Scientist: The target is a transthyretin/hydroxyisourate hydrolase domain-containing protein from Actinomycetes: MSISVQALDGIHGRSVVGMRVGLEKHEDGVWSVVAKAKTDGTGGVGAWDTQHLTRGLYRIVFDSDYYFVGLGLSAPYPEINVLFRIRDDLDAYRIQVLISPYSYSIFCGSQD

The starting design is a 94-residue minibinder: GREILREIRDFTRSLLRSKGLEFSVSVEWRRKLGVLEITITIDTSRIPESRLIPLNFEIVAAVFKEAVRVYRENGYPGDPRKVVLIITVWMPLN

Predicted starting complex, target first:
């Protein structure tokens, strides 16, 4: 099981560096953190511990407000949540976000 | 109100159609937050992955410009300093 995450800055045309990213699982109406990371110099998250994840409903939480505030910018949204399902027949997930203060775009896919 | 939402939705649909895309579009007014939210999903099944980011920039730029124009020209009710525009684009990968 792999979950590849990347964040790109659509205003400055560069990788989002140092942004906190959380992986959360939904169970019985409760969201629990199962992994945390920060984006690196490529805007990616290196291998974070996702090998033990089971099927279910998950979300990636990007702390975009922290990133924009550090640039002297303000966005009307405090974070970006990407909801996805981990399935038994799929073992690789790719989630990219392209962010700006007024817009974000989500590129996502999965494969076996 | 609702006329502004429809105008923005119609422009967005016309733009995406002119690019030969398959898509869905919704435009919602989230009153408690003061947010005009435009949500676009693109059927990317026939688009090379290397083209997705450039295409995304074209779509966002055109939709943002038109949404701002329509809002300002039609004098949206309420305090215009409290209206925020968010554009969310979903572009599935293969």

How do they meet?

Colleague: The binder's third strand pairs with the target's backbone from Y102 to C108. Its second helix lies against the target's G10, R94, L98, Y102, S105 and F107, while binder residues V84 and I86 reach the target loop around P76. However plausible they seem, all the structures and binding effects here are computed, not measured.

Scientist: What does L93R do, in the binder's tail?

Colleague: It comes out far behind the start in the prediction. L93 rests against the target's R94, F107 and C108 and forms a backbone hydrogen bond with C108. With arginine, the binder has no reliable placement. A positive charge beside R94 probably suits this spot much less than a hydrophobic side chain does.

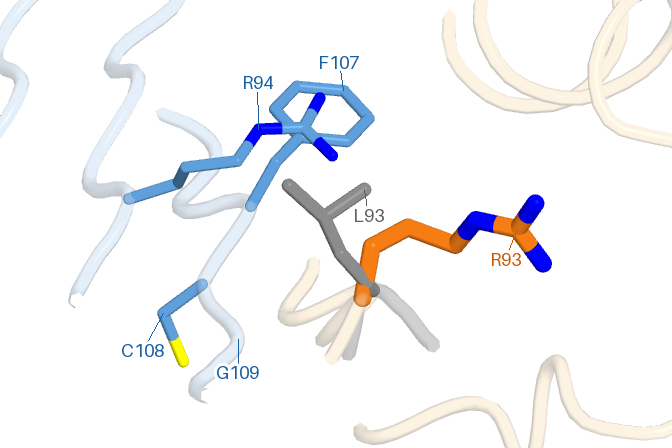
L93R overlaid on the earlier pose, with the old side chain gray, the new one orange, and target residues R94, F107 and C108 blue. Here and below, any dashes link polar atoms that lie close in one sampled model; only those that persist from model to model count as bonds in the text.

Scientist: And L52G, in the second helix?

Colleague: That variant falls behind in the prediction. L52 lies against the target's F107, and with glycine the docking becomes uncertain. Glycine offers no side chain to cover the ring and also tends to loosen helices, so either effect could contribute.

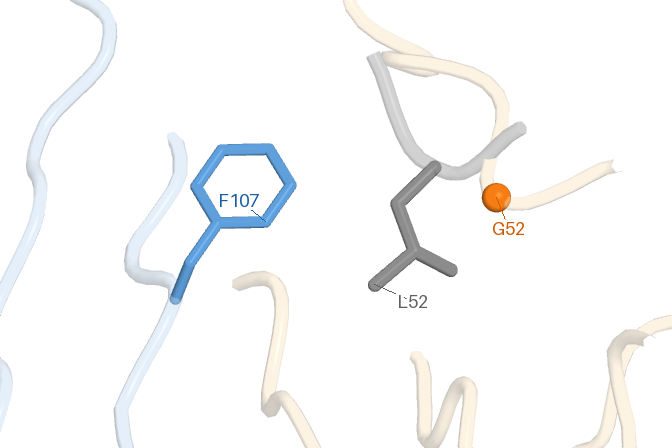
L52G on the earlier pose, beside target residue F107.

Scientist: How does E49Q fare, in the same helix?

Colleague: The prediction puts it far behind. E49 forms a salt bridge with the target's R94, whereas the glutamine variant finds no dependable pose. Glutamine has nearly the same size and can still form hydrogen bonds, which suggests that the negative charge is what matters.

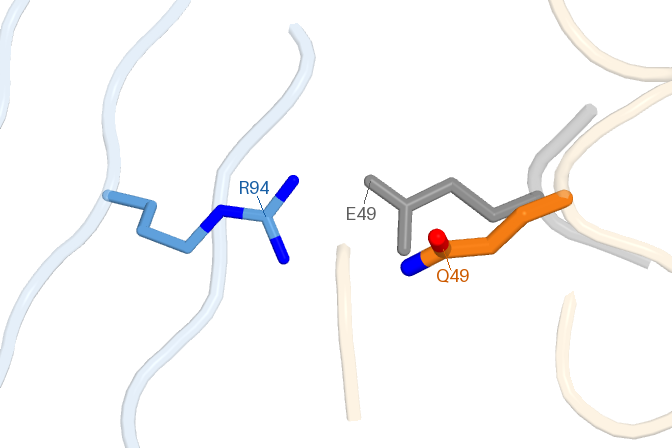
E49Q superimposed on the earlier pose, with target residue R94.

Scientist: What about F57W, further along that helix?

Colleague: It comes out behind the start, which is still the current lead. F57 touches the target's G10 and L98, but no clear binding arrangement is predicted with tryptophan. Both are aromatic, so the larger double ring may simply fit this space poorly.

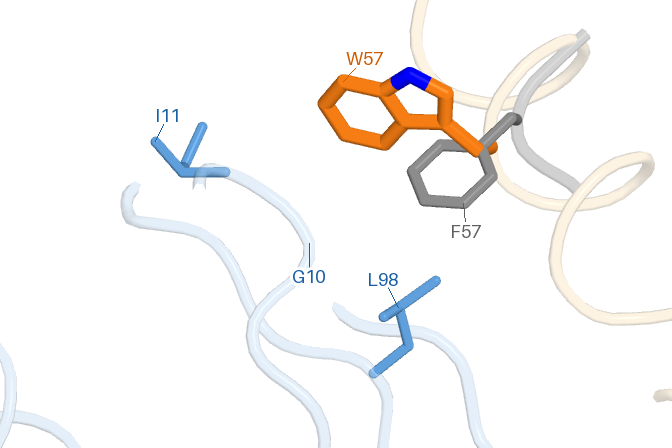
F57W with target residues G10, I11 and L98.

Scientist: What happens with I53K?

Colleague: This replacement also trails in the prediction. I53 sits beside L52 on the binder's helix and shares its contact with the target's F107. Lysine leaves the pose unresolved, perhaps because a flexible, charged chain covers an aromatic surface less well than a compact hydrocarbon.

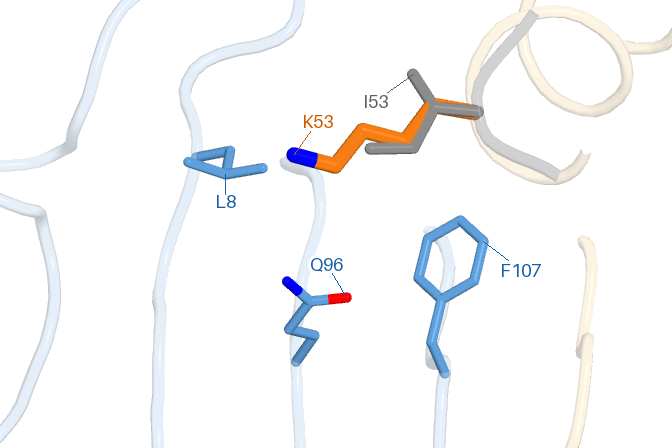
I53K on the earlier pose, near target residues L8, Q96 and F107.

Scientist: Back in the tail, how does L93Q compare?

Colleague: It lands far behind in the prediction. No trustworthy pose remains to replace leucine's contacts with the target's R94, F107 and C108. Glutamine is neutral, so charge repulsion cannot explain both this result and arginine's. Lost hydrophobic packing is the likelier common cause.

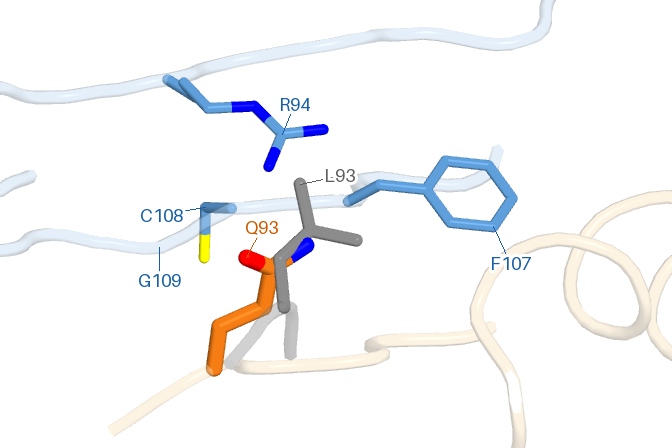
L93Q overlaid on the earlier pose, with target residues R94, F107 and C108.

Scientist: What does reversing a charge with E49R do?

Colleague: The variant comes out far behind in the prediction. The glutamate that pairs with the target's R94 becomes another positive residue, and the binder's placement is uncertain. Repulsion may contribute, though E49Q suggests that losing the attraction is enough.

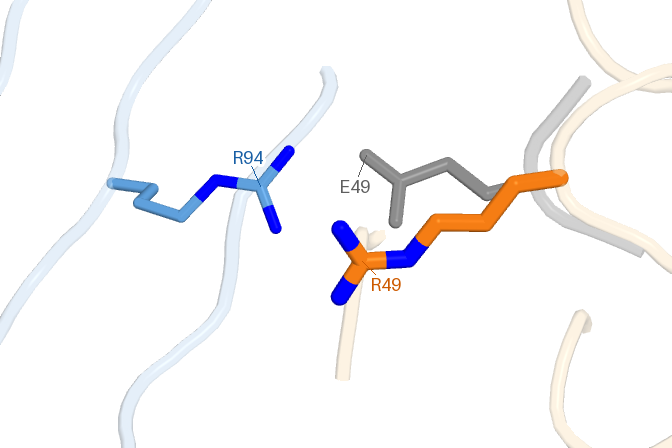
E49R on the earlier pose, next to target residue R94.

Scientist: And N56M, in the second helix?

Colleague: In the prediction, it sits behind the current lead. N56 hydrogen-bonds to the target's S105 while leaning on F107, and the methionine variant has no well-defined pose. Methionine could supply hydrophobic contact, but it lacks the amide, so the polar link to S105 may be what is missed.

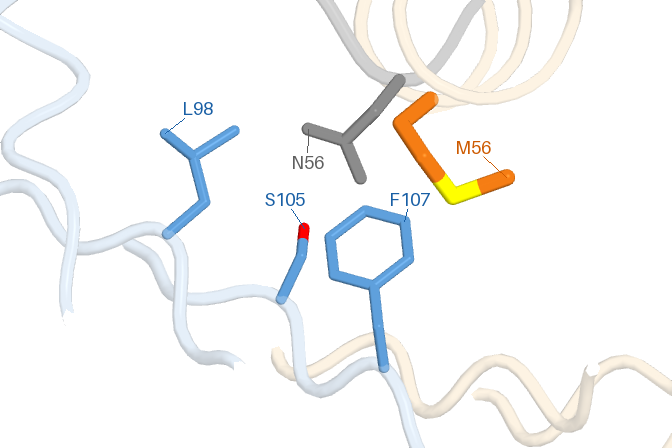
N56M with target residues L98, S105 and F107.

Scientist: Where does L93K come out?

Colleague: Far behind in the prediction. Leucine's fit against the target's R94, F107 and C108 again gives way to uncertain docking. Lysine's hydrocarbon stem apparently cannot stand in for a branched, wholly nonpolar side chain.

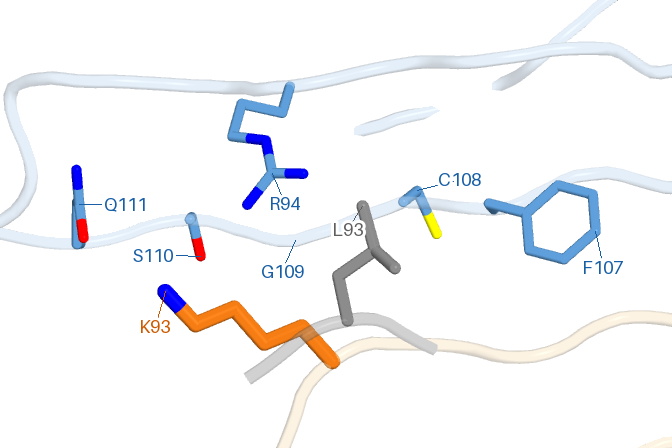
L93K superimposed on the earlier pose, with target residues R94 and F107 through Q111.

Scientist: And L93I?

Colleague: It comes out about level in the prediction, so the current lead keeps leucine. Isoleucine touches the same target residues, R94, F107 and C108, and retains the backbone hydrogen bond to C108. In this pose, the position seems to need hydrophobic character more than one exact shape.

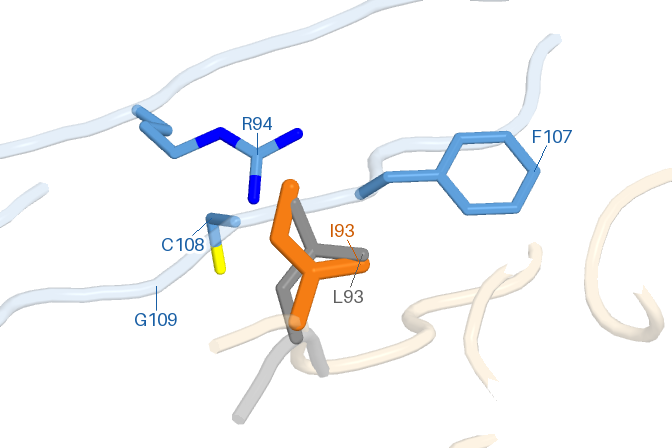
L93I with target residues R94, F107 and C108.

Scientist: How does the helix take E49H?

Colleague: The prediction leaves that variant far behind. The salt bridge to the target's R94 is gone, and no convincing pose emerges. Histidine is polar, but it ordinarily carries no negative charge, which again points to the carboxylate.

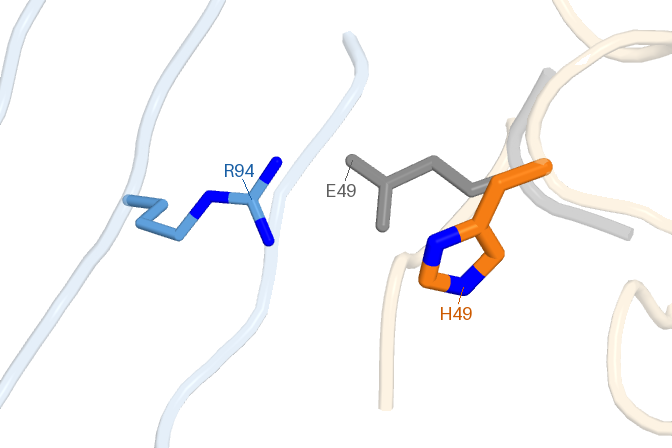
E49H on the earlier pose, with target residue R94.

Scientist: What comes of I53V?

Colleague: It is roughly even with the current lead in the prediction and is not carried forward. Valine meets the target's F107 just as isoleucine does. It is one carbon smaller but still branched and nonpolar, so that extra carbon appears dispensable.

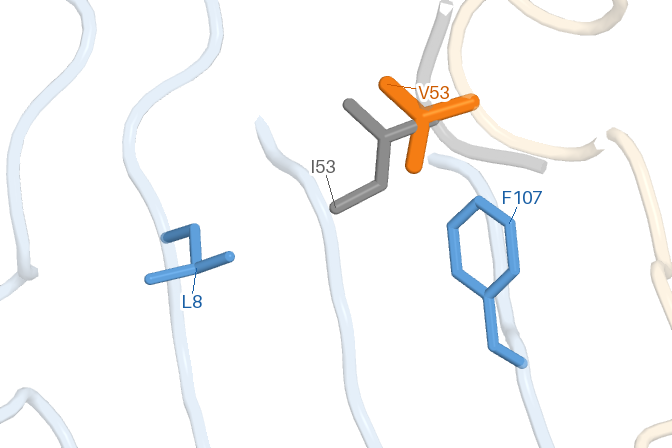
I53V with target residues L8 and F107.

Scientist: And I53D, at the same position?

Colleague: That one drops far behind in the prediction. Where isoleucine covers the target's F107, aspartate yields no reliable pose. Burying a short, charged side chain is costly, and aspartate is also a poor helix former. Both may explain why it fares worse than lysine.

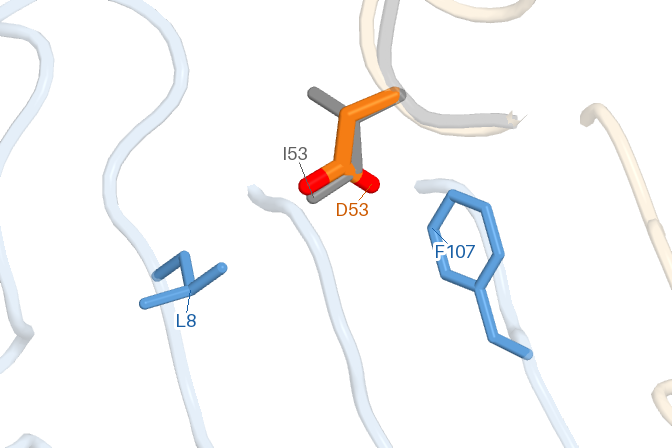
I53D overlaid on the earlier pose, near target residues L8 and F107.

Scientist: What about E49A?

Colleague: It comes out far behind in the prediction. Alanine cannot form the salt bridge with the target's R94, and the docking is again unresolved. Since alanine favors helices and is too small to crowd anything, the missing negative charge is the simplest explanation, and it fits glutamine, arginine and histidine too.

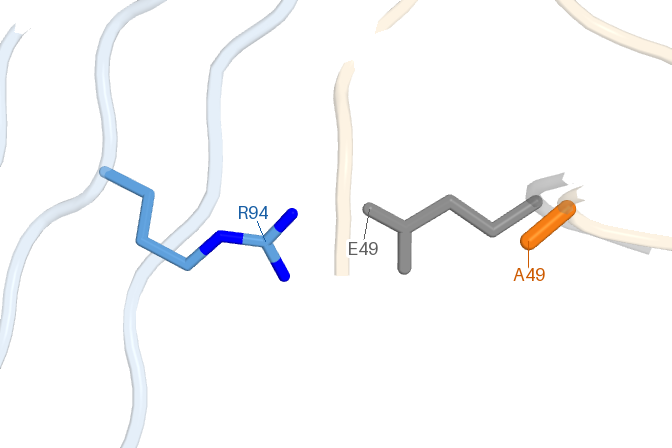
E49A on the earlier pose, beside target residue R94.

Scientist: In the binder's third strand, what does V89Y do?

Colleague: It comes out far ahead in the prediction and becomes the current lead. V89 makes backbone hydrogen bonds with the target's Y104 and I106 and touches S105. In a shifted pose, Y89 pairs further along, with I106 and C108, and lies against F107.

Elsewhere, binder L33 gains contact with target P78, binder V84 with target Y77, and binder L85 forms a backbone hydrogen bond with target Y102. The helix gives something up: N56 leaves the target's F107, and F57 leaves its G10 and L98. Aromatic packing on F107 may help, but the gain could also come from the new strand alignment.

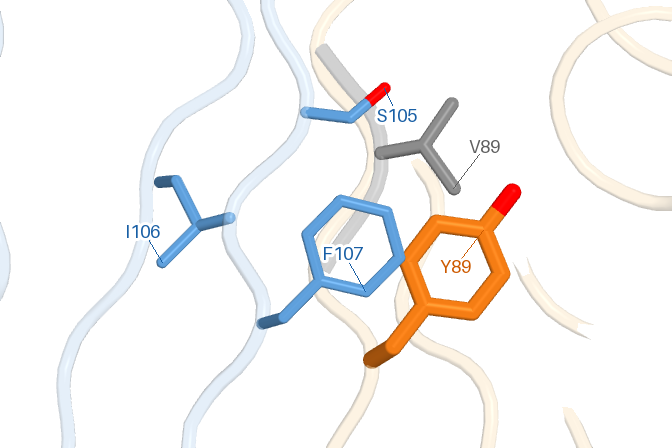
V89Y with the old binder laid onto the new pose, showing target residues S105, I106 and F107.

Scientist: With Y89 in place, how does N56D fare?

Colleague: It falls behind the current lead in the prediction. N56 hydrogen-bonds to the target's S105, whereas D56, in a different pose, only grazes the target's L83. Aspartate has a similar shape but adds a charge and cannot donate a side-chain hydrogen bond. Together with N56M, this suggests that a neutral amide suits the site.

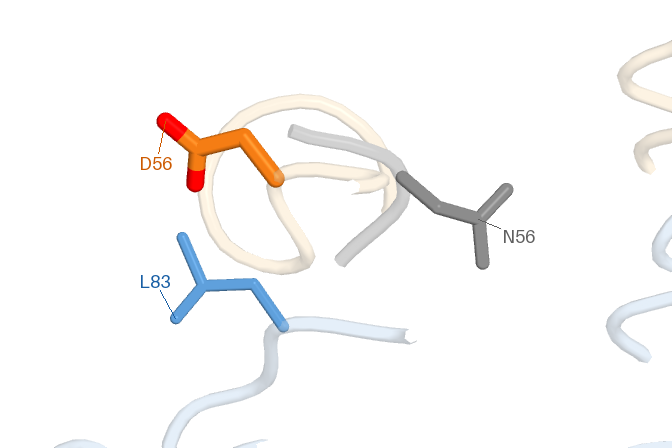
N56D with the old binder laid onto the new pose, showing target residue L83.

Scientist: What about E7R, in the first helix?

Colleague: The prediction is essentially unchanged, and E7 stays. Neither side chain makes lasting contact with the target, which probably explains why a charge reversal matters so little here compared with binder position 49.

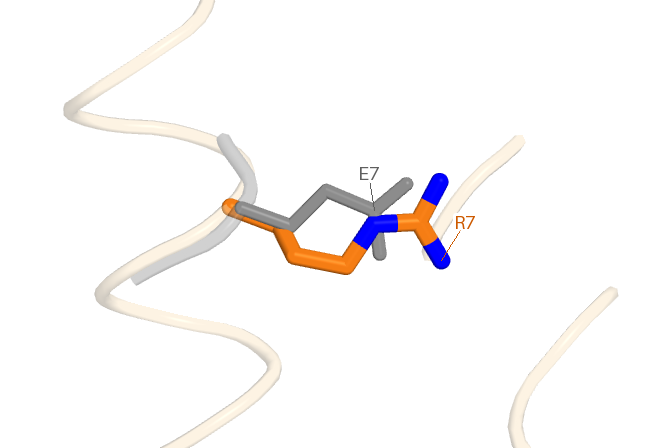
E7R, with no target residue close enough to be drawn.

Scientist: And K32E, in a binder loop?

Colleague: This variant moves ahead in the prediction, so the current lead now carries both K32E and V89Y. Neither lysine nor glutamate touches the target consistently, yet the pose shifts. Binder N56 regains target F107, binder F57 regains target L98, and binder L85 settles against target Y77. Meanwhile, binder V84 loses the target's P76 and Y77, and L85 loses its backbone bond to target Y102. The restored helix contacts may help, but the contacts do not explain how this replacement brings the shift about.

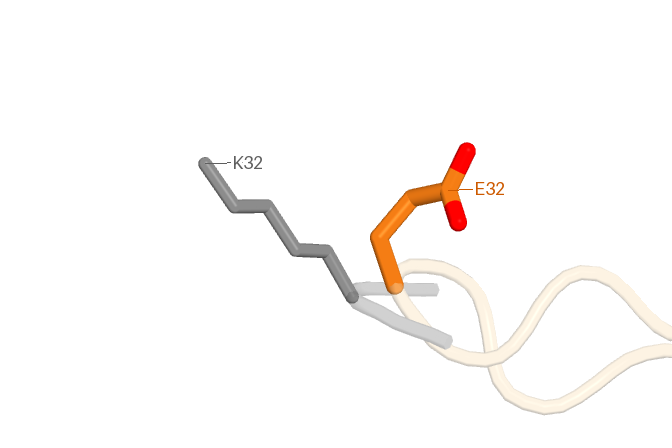
K32E, with no target residue near enough to be shown.

Scientist: How does V35P compare, in the second strand?

Colleague: It comes out about level in the prediction, so valine stays. Both residues rest against the target's P76. Proline often disrupts strands, but here its nonpolar ring seems to provide much the same contact.

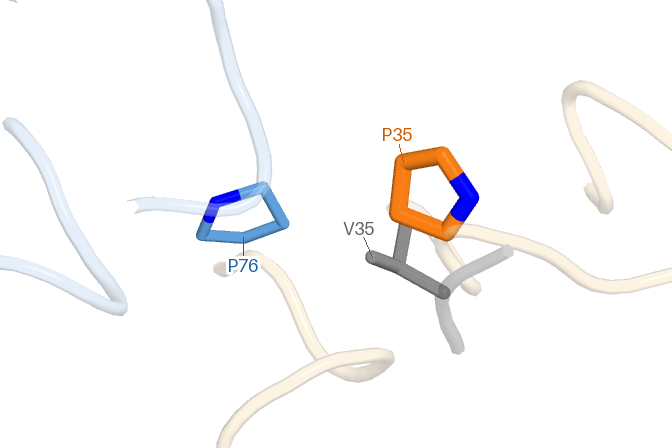
V35P with target residue P76.

Scientist: Which design is best overall?

Colleague: The one with K32E and V89Y, which comes out far ahead of the start and has a confidently predicted interface: GREILREIRDFTRSLLRSKGLEFSVSVEWRRELGVLEITITIDTSRIPESRLIPLNFEIVAAVFKEAVRVYRENGYPGDPRKVVLIITYWMPLN

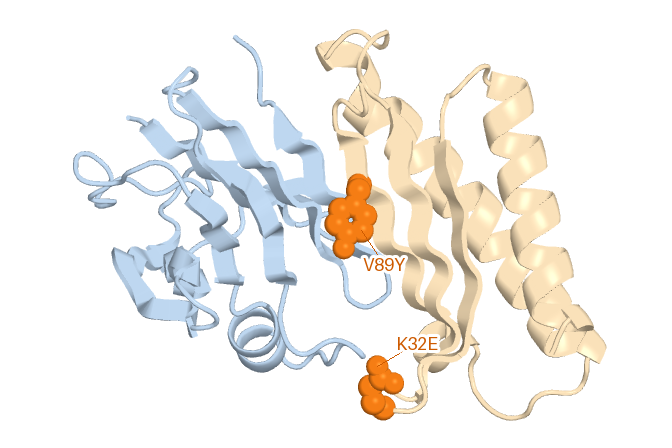
The whole final complex, with the target pale blue, the binder pale orange, and the side chains changed by K32E and V89Y as orange spheres.

Scientist: So what does this target want from a binder?

Colleague: The predictions favor a strand paired along the target's Y102 to C108. In the final design, binder I86 makes backbone bonds with the target's Y102, S103 and Y104, T88 with its Y104 and I106, and W90 with its I106 and C108. Mostly hydrophobic side chains support that pairing: binder I87 meets target Y104, Y89 now meets target I106, W90 target F107, and M91 target C108. Binder V35 and L85 cover the target's P76 loop.

On the helix, they favor a negative charge at 49 for the target's R94, nonpolar side chains at 52 and 53 for its F107, and asparagine at 56 for its S105. Binder F57 and F64 cover the target's L98 and Y102, respectively.

They disfavor losing the charge at binder position 49, glycine at 52, a charge at 53, methionine or aspartate at 56, and tryptophan at 57. Polar replacements at 93 are strongly disfavored in the starting pose, but L93 is not among the final contacts, so a preference seen in one strand alignment may not carry over to another.